Substitutions in a nanobody designed against an HPt domain-containing protein

The starting design is a 123-residue nanobody (VHH) that sits against the helices of an HPt domain-containing protein from Pseudomonadota, using all three CDR loops and part of its framework. The target sequence may be a single domain of that protein.

Target: MYCVEELEQQPLIDSDQWGRLQSELGLEMLREFSLEFFEETREIWMVPNFNPFSFEEKAFKSMAHRSAGAAGTIGFKKLRYAFLCLEHTTVSDHTARALELMNTTFNETQQWVETTTQS

Starting design: EVQLVESGGGVVQPGGSLRLSCAASGFTISDYRMYWYRQAAGIERELIASISTKGRTNYVDSVKGRFTISRDNSENTMYLQMNSLRAEDTGLYYCAASDGIGPVFNIEDIDYWGQGTLVTVSS

Predicted structure:
Amino acid sequence: MYCVEELEQQPLIDSDQWGRLQSELGLEMLREFSLEFFEETREIWMVPNFNPFSFEEKAFKSMAHRSAGAAGTIGFKKLRYAFLCLEHTTVSDHTARALELMNTTFNETQQWVETTTQS
Amino acid sequence: EVQLVESGGGVVQPGGSLRLSCAASGFTISDYRMYWYRQAAGIERELIASISTKGRTNYVDSVKGRFTISRDNSENTMYLQMNSLRAEDTGLYYCAASDGIGPVFNIEDIDYWGQGTLVTVSS
């Protein structure tokens, strides 16, 4: 069971996966694909008036599951964990906290990518 | 029934150009990230270009500046314009589609594949 209390123990990046992708794709393509991931993820999770309680539970869990898979594929390890926490939370006050932590982790991950790939 | 059909392959001399088409049926490409993959003999299928639902394009270094991926959602068709062709561009060209968040990197995560169109660049 994924626990929001363990999220802070997760490394931000899976260094082995990121390094492999950088070697295979080059830094510029990896940057562009990362930016596409952030844009598309923001469109799902960070829309105006986002309400997690307006979703059917199965649909919400599916959204979180797919987002976790996508994050993991790129090597965004902490963000993947944050989405898994959302997938396994109930639609309750715990969901609101998990969303806040996911938003924070998302912003940290994007900042890391922009800093790491811009020079 | 979902189907992707590539066309436009053929034989061309180095420096020449080809335009590949990928016509989709059974689904609407506007909701899908679209890709071109290439497979040379004895090599695994490799990603060469992608185009997002919003038209953002990406290319591997070996084709950047020479190839242009595009989509025409009203015709439900994707294209690859290939210019300045080289012998190493020879291979079977596949179109592909995924509806997930962000690009996929494993061919097993692709939702739909075409059957391929052959491009031969002979010197």

Residues are numbered sequentially along each chain, not by an antibody scheme. The binder's Arg33 (CDR1), Lys54 and Arg56 (CDR2) form salt bridges along an acidic stretch of the target made up of Glu32, Glu36, Glu39, Glu40 and Glu43. Beside it, target Met29 and Phe33 meet the binder's Leu47, Asn58 and Val60, while CDR3 lays Ile101, Pro103 and Phe105 against a largely nonpolar surface. All structures and outcomes are computed rather than measured, with binding predicted from a model's score for the interface. Each mutant is made from, and compared with, the working design, meaning the best design up to that point.

The first mutant carries R33N in CDR1, replacing an arginine that forms salt bridges with target Glu36 and Glu40. It scores far below the starting design, which is retained. The model cannot place this mutant on the target with confidence, so it offers no contacts to interpret. Asparagine is short and neutral, and the loss of charge pairing is the likely cause.

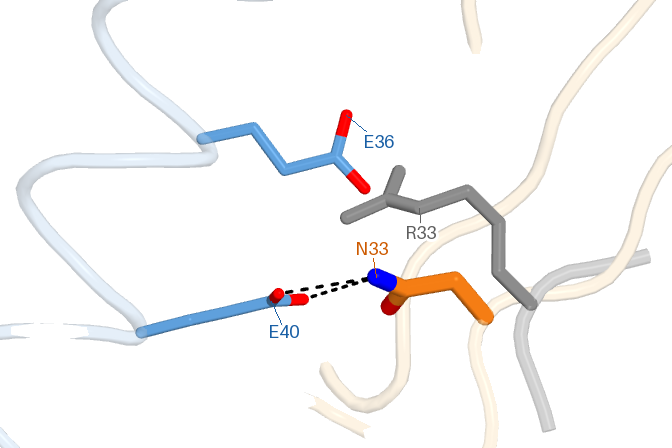
The binder's R33N substitution beside target Glu36 and Glu40, with the old side chain in gray, the new one in orange and target residues in blue. The close-ups each come from a single predicted structure, whose polar contacts are dashed; the text goes by what most predictions agree on, which may be fewer bonds.

P103A removes a CDR3 proline that rests against target Phe33. The mutant ranks higher and becomes the working design. Ala103 makes no consistent contact itself, but its neighbors shift: Val104 now meets target Phe33, Phe105 reaches target Leu30, and Ile101 exchanges target Ile44, Ser67 and Ala70 for Glu36. Proline restricts the backbone, so its removal may let the loop settle into a better fit.

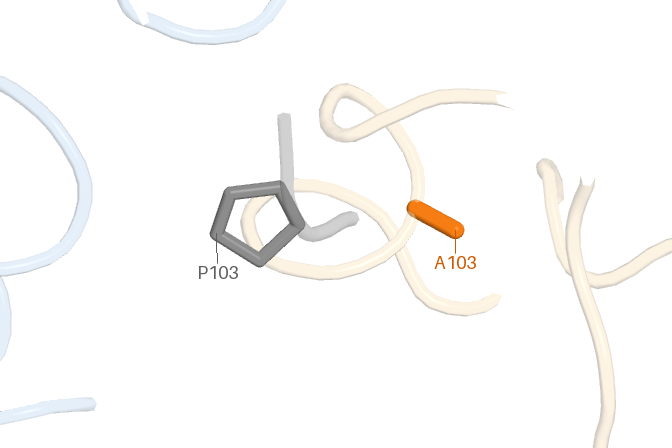
P103A, with the old binder superimposed on the new pose and no target residue near enough to be drawn.

F105Y adds a hydroxyl to the CDR3 ring that lies among target Leu21, Leu25, Leu30, Phe33, Thr73 and Ile74. The substitution is predicted to weaken binding greatly, and Phe105 stays. No reliable pose emerges. In such a hydrophobic pocket, the hydroxyl probably lacks either room or a hydrogen-bond partner to make up for the water it sheds.

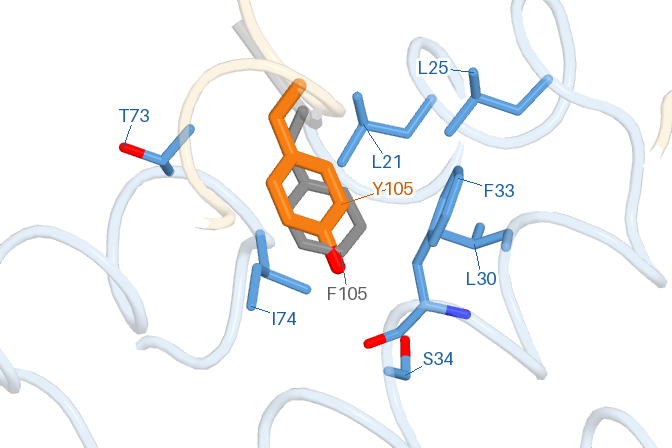
F105Y among target Leu21, Leu25, Leu30, Phe33, Thr73 and Ile74.

Further along CDR3, D109Y replaces an aspartate that only grazes target Thr73. This mutant scores above the working design, and Tyr109 is carried forward alongside Ala103. The tyrosine lies against Thr73, although a salt bridge from binder Arg56 to target Glu36 is lost. The ring plausibly covers surface that aspartate cannot, and removing a negative charge may also suit an acidic target.

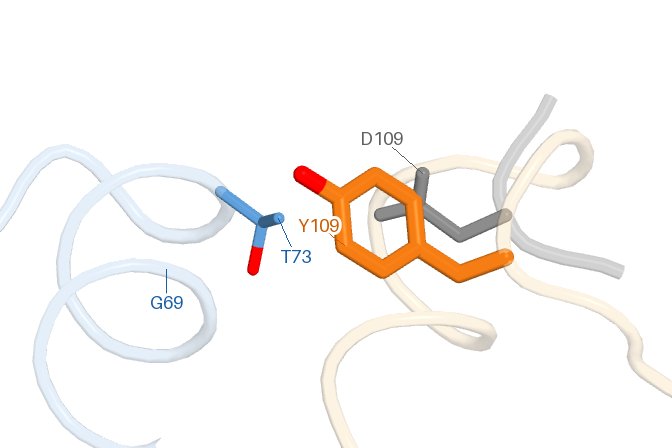
D109Y next to target Gly69 and Thr73.

In CDR2, S52Y puts an aromatic ring in place of a serine that is in marginal contact with target Glu36. The mutant ranks far worse and is dropped. Its position on the target is too uncertain to read, but a reasonable inference is that tyrosine is too bulky for the space between CDR2 and the target helix.

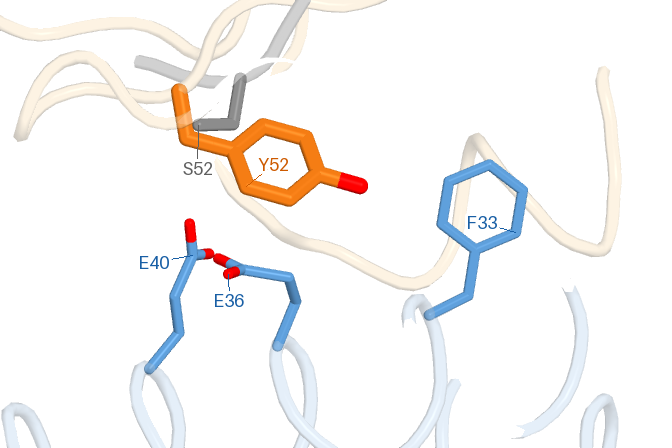
S52Y with target Phe33, Glu36 and Glu40.

F105L exchanges the binder's phenylalanine, in the pocket lined by the target's leucines and Phe33, for an aliphatic side chain. By the score it is far inferior, so the working design is unchanged. Leu105 still touches target Leu21, Phe33, Thr73 and Ile74 but misses Leu25 and Leu30, while binder Arg56 regains its salt bridge to target Glu36. Hydrophobicity alone seems insufficient here without the ring's size and flat shape.

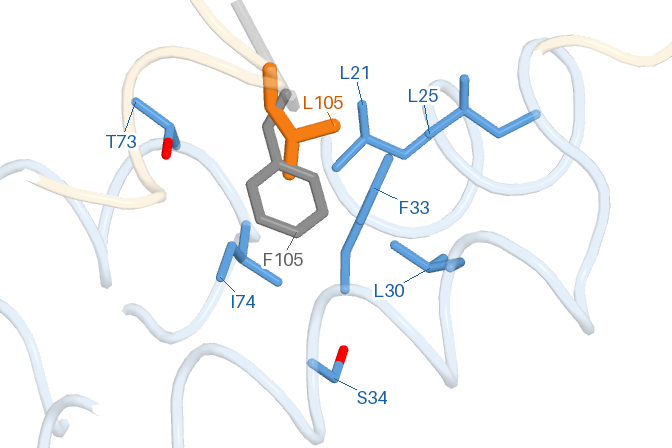
F105L surrounded by target Leu21, Leu25, Leu30, Phe33, Thr73 and Ile74.

R33I places a branched, nonpolar residue where the binder's arginine pairs with target Glu36 and Glu40. It ranks lower, and arginine is kept. Ile33 only brushes Glu40, while binder Ile101 gains packing and a backbone hydrogen bond with that glutamate. These additions apparently do not make up for the missing salt bridges.

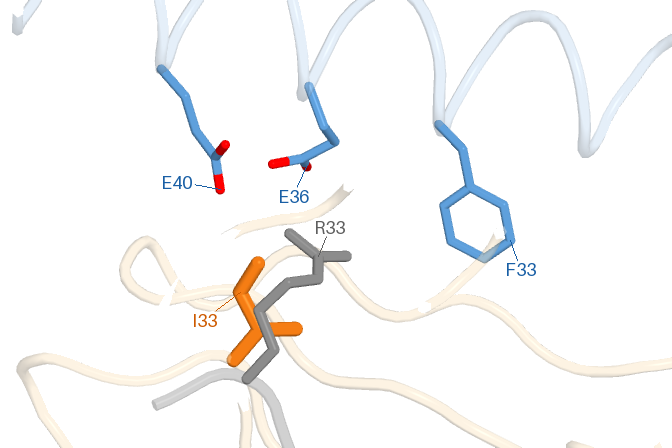
R33I near target Phe33, Glu36 and Glu40.

S52N changes the CDR2 serine at the edge of contact with target Glu36 to an amide. It is predicted to strengthen binding and joins P103A and D109Y in the working design. Asn52 forms a hydrogen bond to Glu36, while binder Ile101 loses a contact with target Phe33. Asparagine appears just long enough to reach the carboxylate without crowding its neighbors.

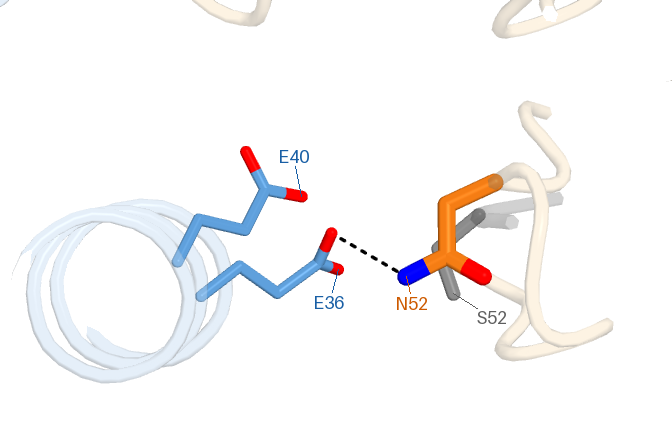
S52N beside target Glu36 and Glu40.

With R33K, lysine replaces the CDR1 arginine that bridges to target Glu36 and Glu40. The mutant scores about level with the working design, which keeps Arg33. Lys33 makes the same salt bridges. Nearby, binder Ser50 and Asn52 gain packing against target Phe33 and Glu36 respectively, while Glu36 loses its packing with binder Arg56 and its hydrogen bond with binder Asn58. What this position needs seems to be a positive charge on a long side chain.

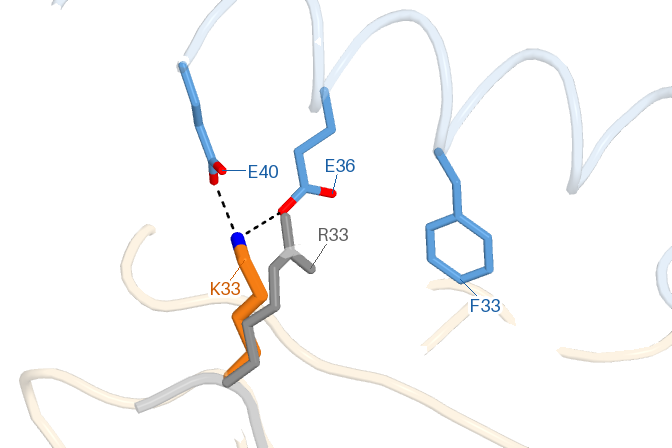
R33K facing target Phe33, Glu36 and Glu40.

I101V trims one carbon from a CDR3 residue that lies against target Glu36 and Phe37. The ranking is essentially unchanged, and Ile101 remains. Val101 keeps those contacts and adds target Phe33 and Glu40, including a backbone hydrogen bond to the latter, while binder Val60 loses touch with target Met29. Either branched hydrophobic residue appears adequate, and added contacts need not raise the score.

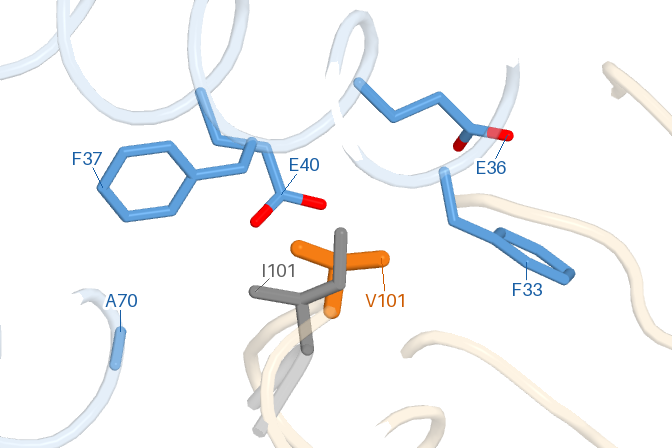
I101V with target Phe33, Glu36, Phe37, Glu40 and Ala70.

F105V introduces valine where the binder's ring spans the pocket from target Leu25 and Leu30 to Thr73 and Ile74. The mutant falls far below the working design and is not adopted. Val105 reaches only target Leu21 and Thr73, which probably leaves much of the pocket unfilled.

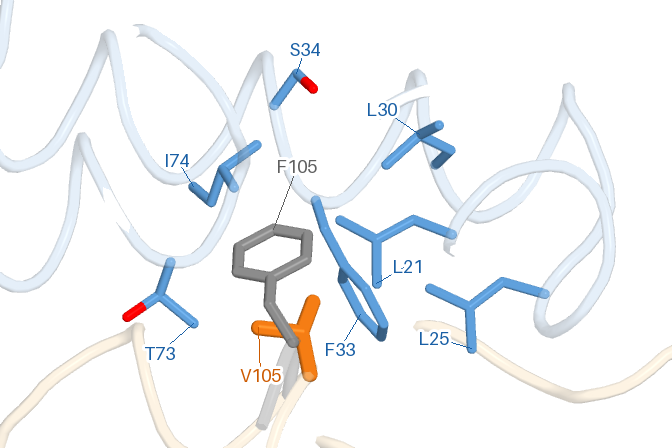
F105V amid target Leu21, Leu25, Leu30, Phe33, Thr73 and Ile74.

S50F converts a CDR2 serine that lightly touches target Phe33 into phenylalanine. Predicted binding is much weaker, and Ser50 is retained. The model finds no dependable arrangement of the complex. Target Phe33 is already flanked by the binder's Leu47, Asn58 and CDR3, so another ring may have nowhere to go.

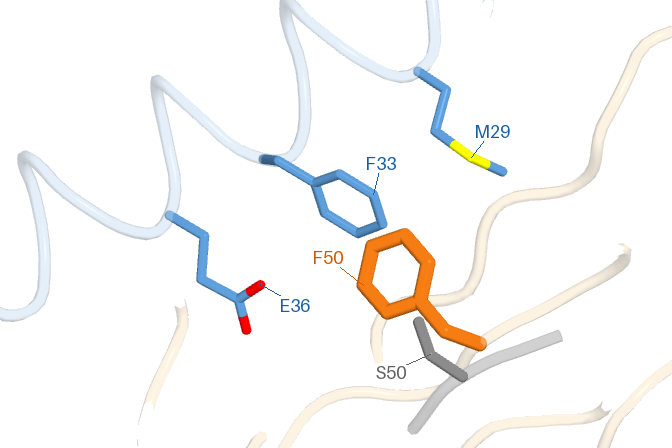
S50F alongside target Met29, Phe33 and Glu36.

F105I substitutes isoleucine for the CDR3 phenylalanine, whose contacts include target Leu30 and Ile74. It ranks far lower, leaving the working design as it is. Ile105 touches target Leu21, Leu25, Phe33 and Thr73 but neither Leu30 nor Ile74. Elsewhere, binder Asn52 loses its hydrogen bond to target Glu36, binder Tyr109 leaves Thr73, and binder Ile101 moves from Glu36 to target Ile44 and Ser67. A poorer fit in the pocket may thus disturb other parts of the interface.

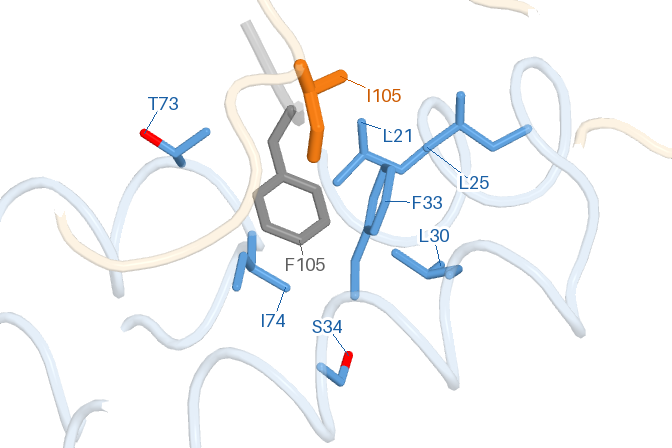
F105I with target Leu21, Leu25, Leu30, Phe33, Thr73 and Ile74 around it.

N52R brings a positive charge to the CDR2 position where asparagine hydrogen-bonds to target Glu36. The mutant is far inferior by the score, and Asn52 stays. Arg52 lies against Glu36 and forms salt bridges with target Glu36, Glu39 and Glu40, while binder Arg56 loses its packing and binder Asn58 its hydrogen bond with Glu36. The contacts alone do not explain so large a drop. A long cation may crowd a site already bordered by the binder's Arg33, Lys54 and Arg56.

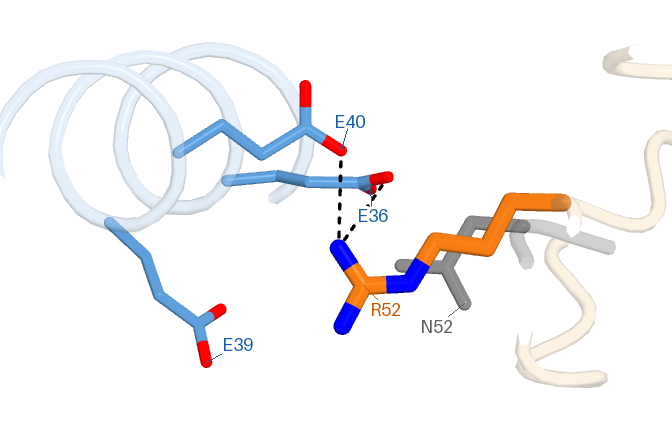
N52R opposite target Glu36, Glu39 and Glu40.

F105A reduces the binder's side chain among the target's leucines, Phe33, Thr73 and Ile74 to a methyl group. It scores far below the working design and is set aside. Ala105 retains only target Leu21 and Thr73 and adds a backbone hydrogen bond to target Arg20, while binder Ser50 settles against target Phe33. Neither gain seems to replace the nonpolar surface that the ring buries.

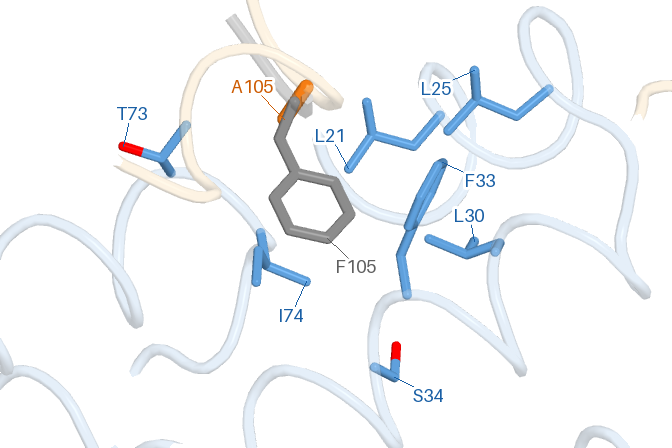
F105A shown with target Leu21, Leu25, Leu30, Phe33, Thr73 and Ile74.

R33N is now made in the design carrying Asn52, Ala103 and Tyr109, again replacing the arginine paired with target Glu36 and Glu40. The mutant ranks worse, though by less than in the starting design, and is not kept. This time a pose is obtained, in which Asn33 scarcely reaches Glu40. Binder Ile101 gains packing and a backbone hydrogen bond with Glu40, and binder Ser50 meets target Phe33. The accumulated substitutions may together cushion the loss of charge without cancelling it.

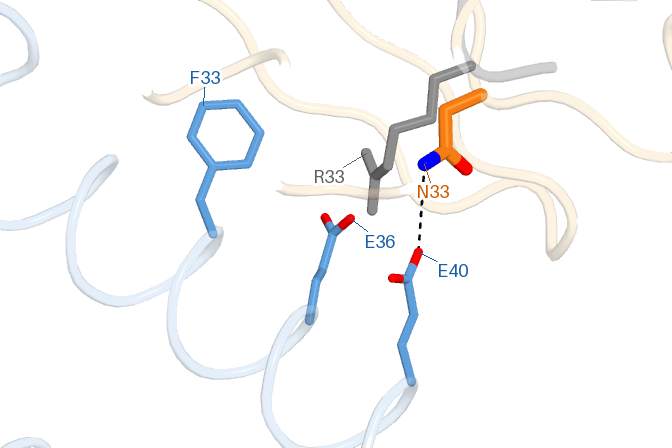
R33N with target Phe33, Glu36 and Glu40.

Y109S keeps a hydroxyl but removes the CDR3 ring that rests on target Thr73. The substitution is predicted to weaken binding, so Tyr109 is retained. Ser109 has no persistent contact with the target. Because serine is also uncharged, the earlier gain from D109Y probably owes something to the ring's packing, beyond any effect of removing the aspartate.

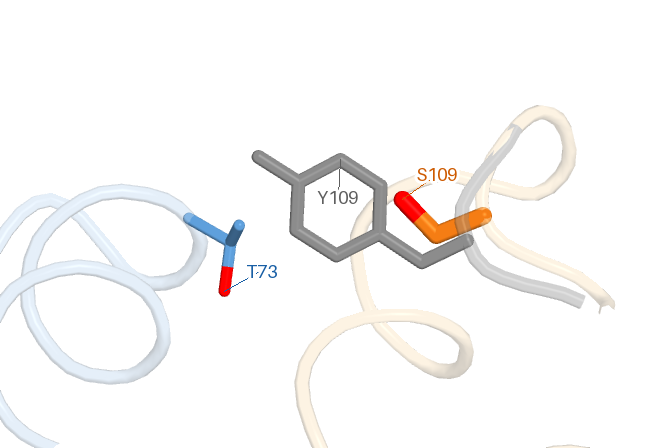
Y109S next to target Thr73.

The best design overall carries S52N, P103A and D109Y. It ranks far above the starting design, and its interface is predicted with moderate confidence.

Final design: EVQLVESGGGVVQPGGSLRLSCAASGFTISDYRMYWYRQAAGIERELIASINTKGRTNYVDSVKGRFTISRDNSENTMYLQMNSLRAEDTGLYYCAASDGIGAVFNIEYIDYWGQGTLVTVSS

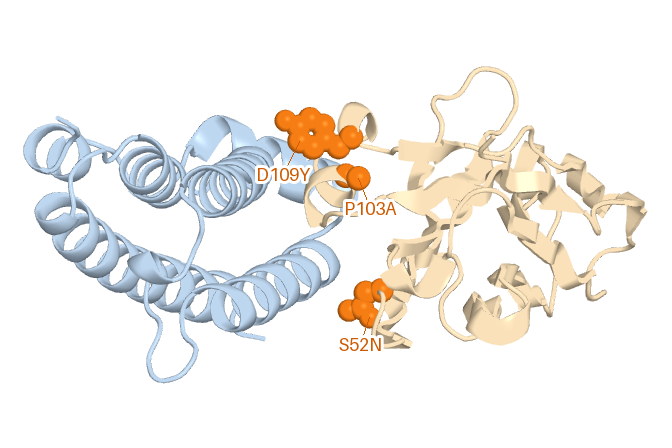
The whole final complex, with the target in pale blue, the binder in pale orange and the side chains changed by S52N, P103A and D109Y as orange spheres.

The predictions favor a binder that fills the target's hydrophobic pocket and complements the acidic helix beside it. The pocket formed by target Leu21, Leu25, Leu30, Phe33, Thr73 and Ile74 calls for phenylalanine at binder position 105, where every alternative tried ranks far worse. Target Glu36 and Glu40 are best met by arginine or lysine at binder position 33, supported by a compact hydrogen-bond donor, asparagine, at position 52. In CDR3, alanine is preferred to proline at 103, tyrosine at 109 adds packing against target Thr73, and isoleucine and valine serve about equally at 101. The binder's Lys54, Arg56 and Lys64 also pair with target glutamates in the final model, but their contributions are untested.

The predictions disfavor an aliphatic side chain or a ring hydroxyl at binder position 105, a neutral residue at 33, and a small polar one at 109. They also disfavor bulky residues at 50 and 52, even those whose chemistry seems to match the target residue opposite. Against this surface, a side chain appears to need the size that fits its site as much as a complementary charge or polarity.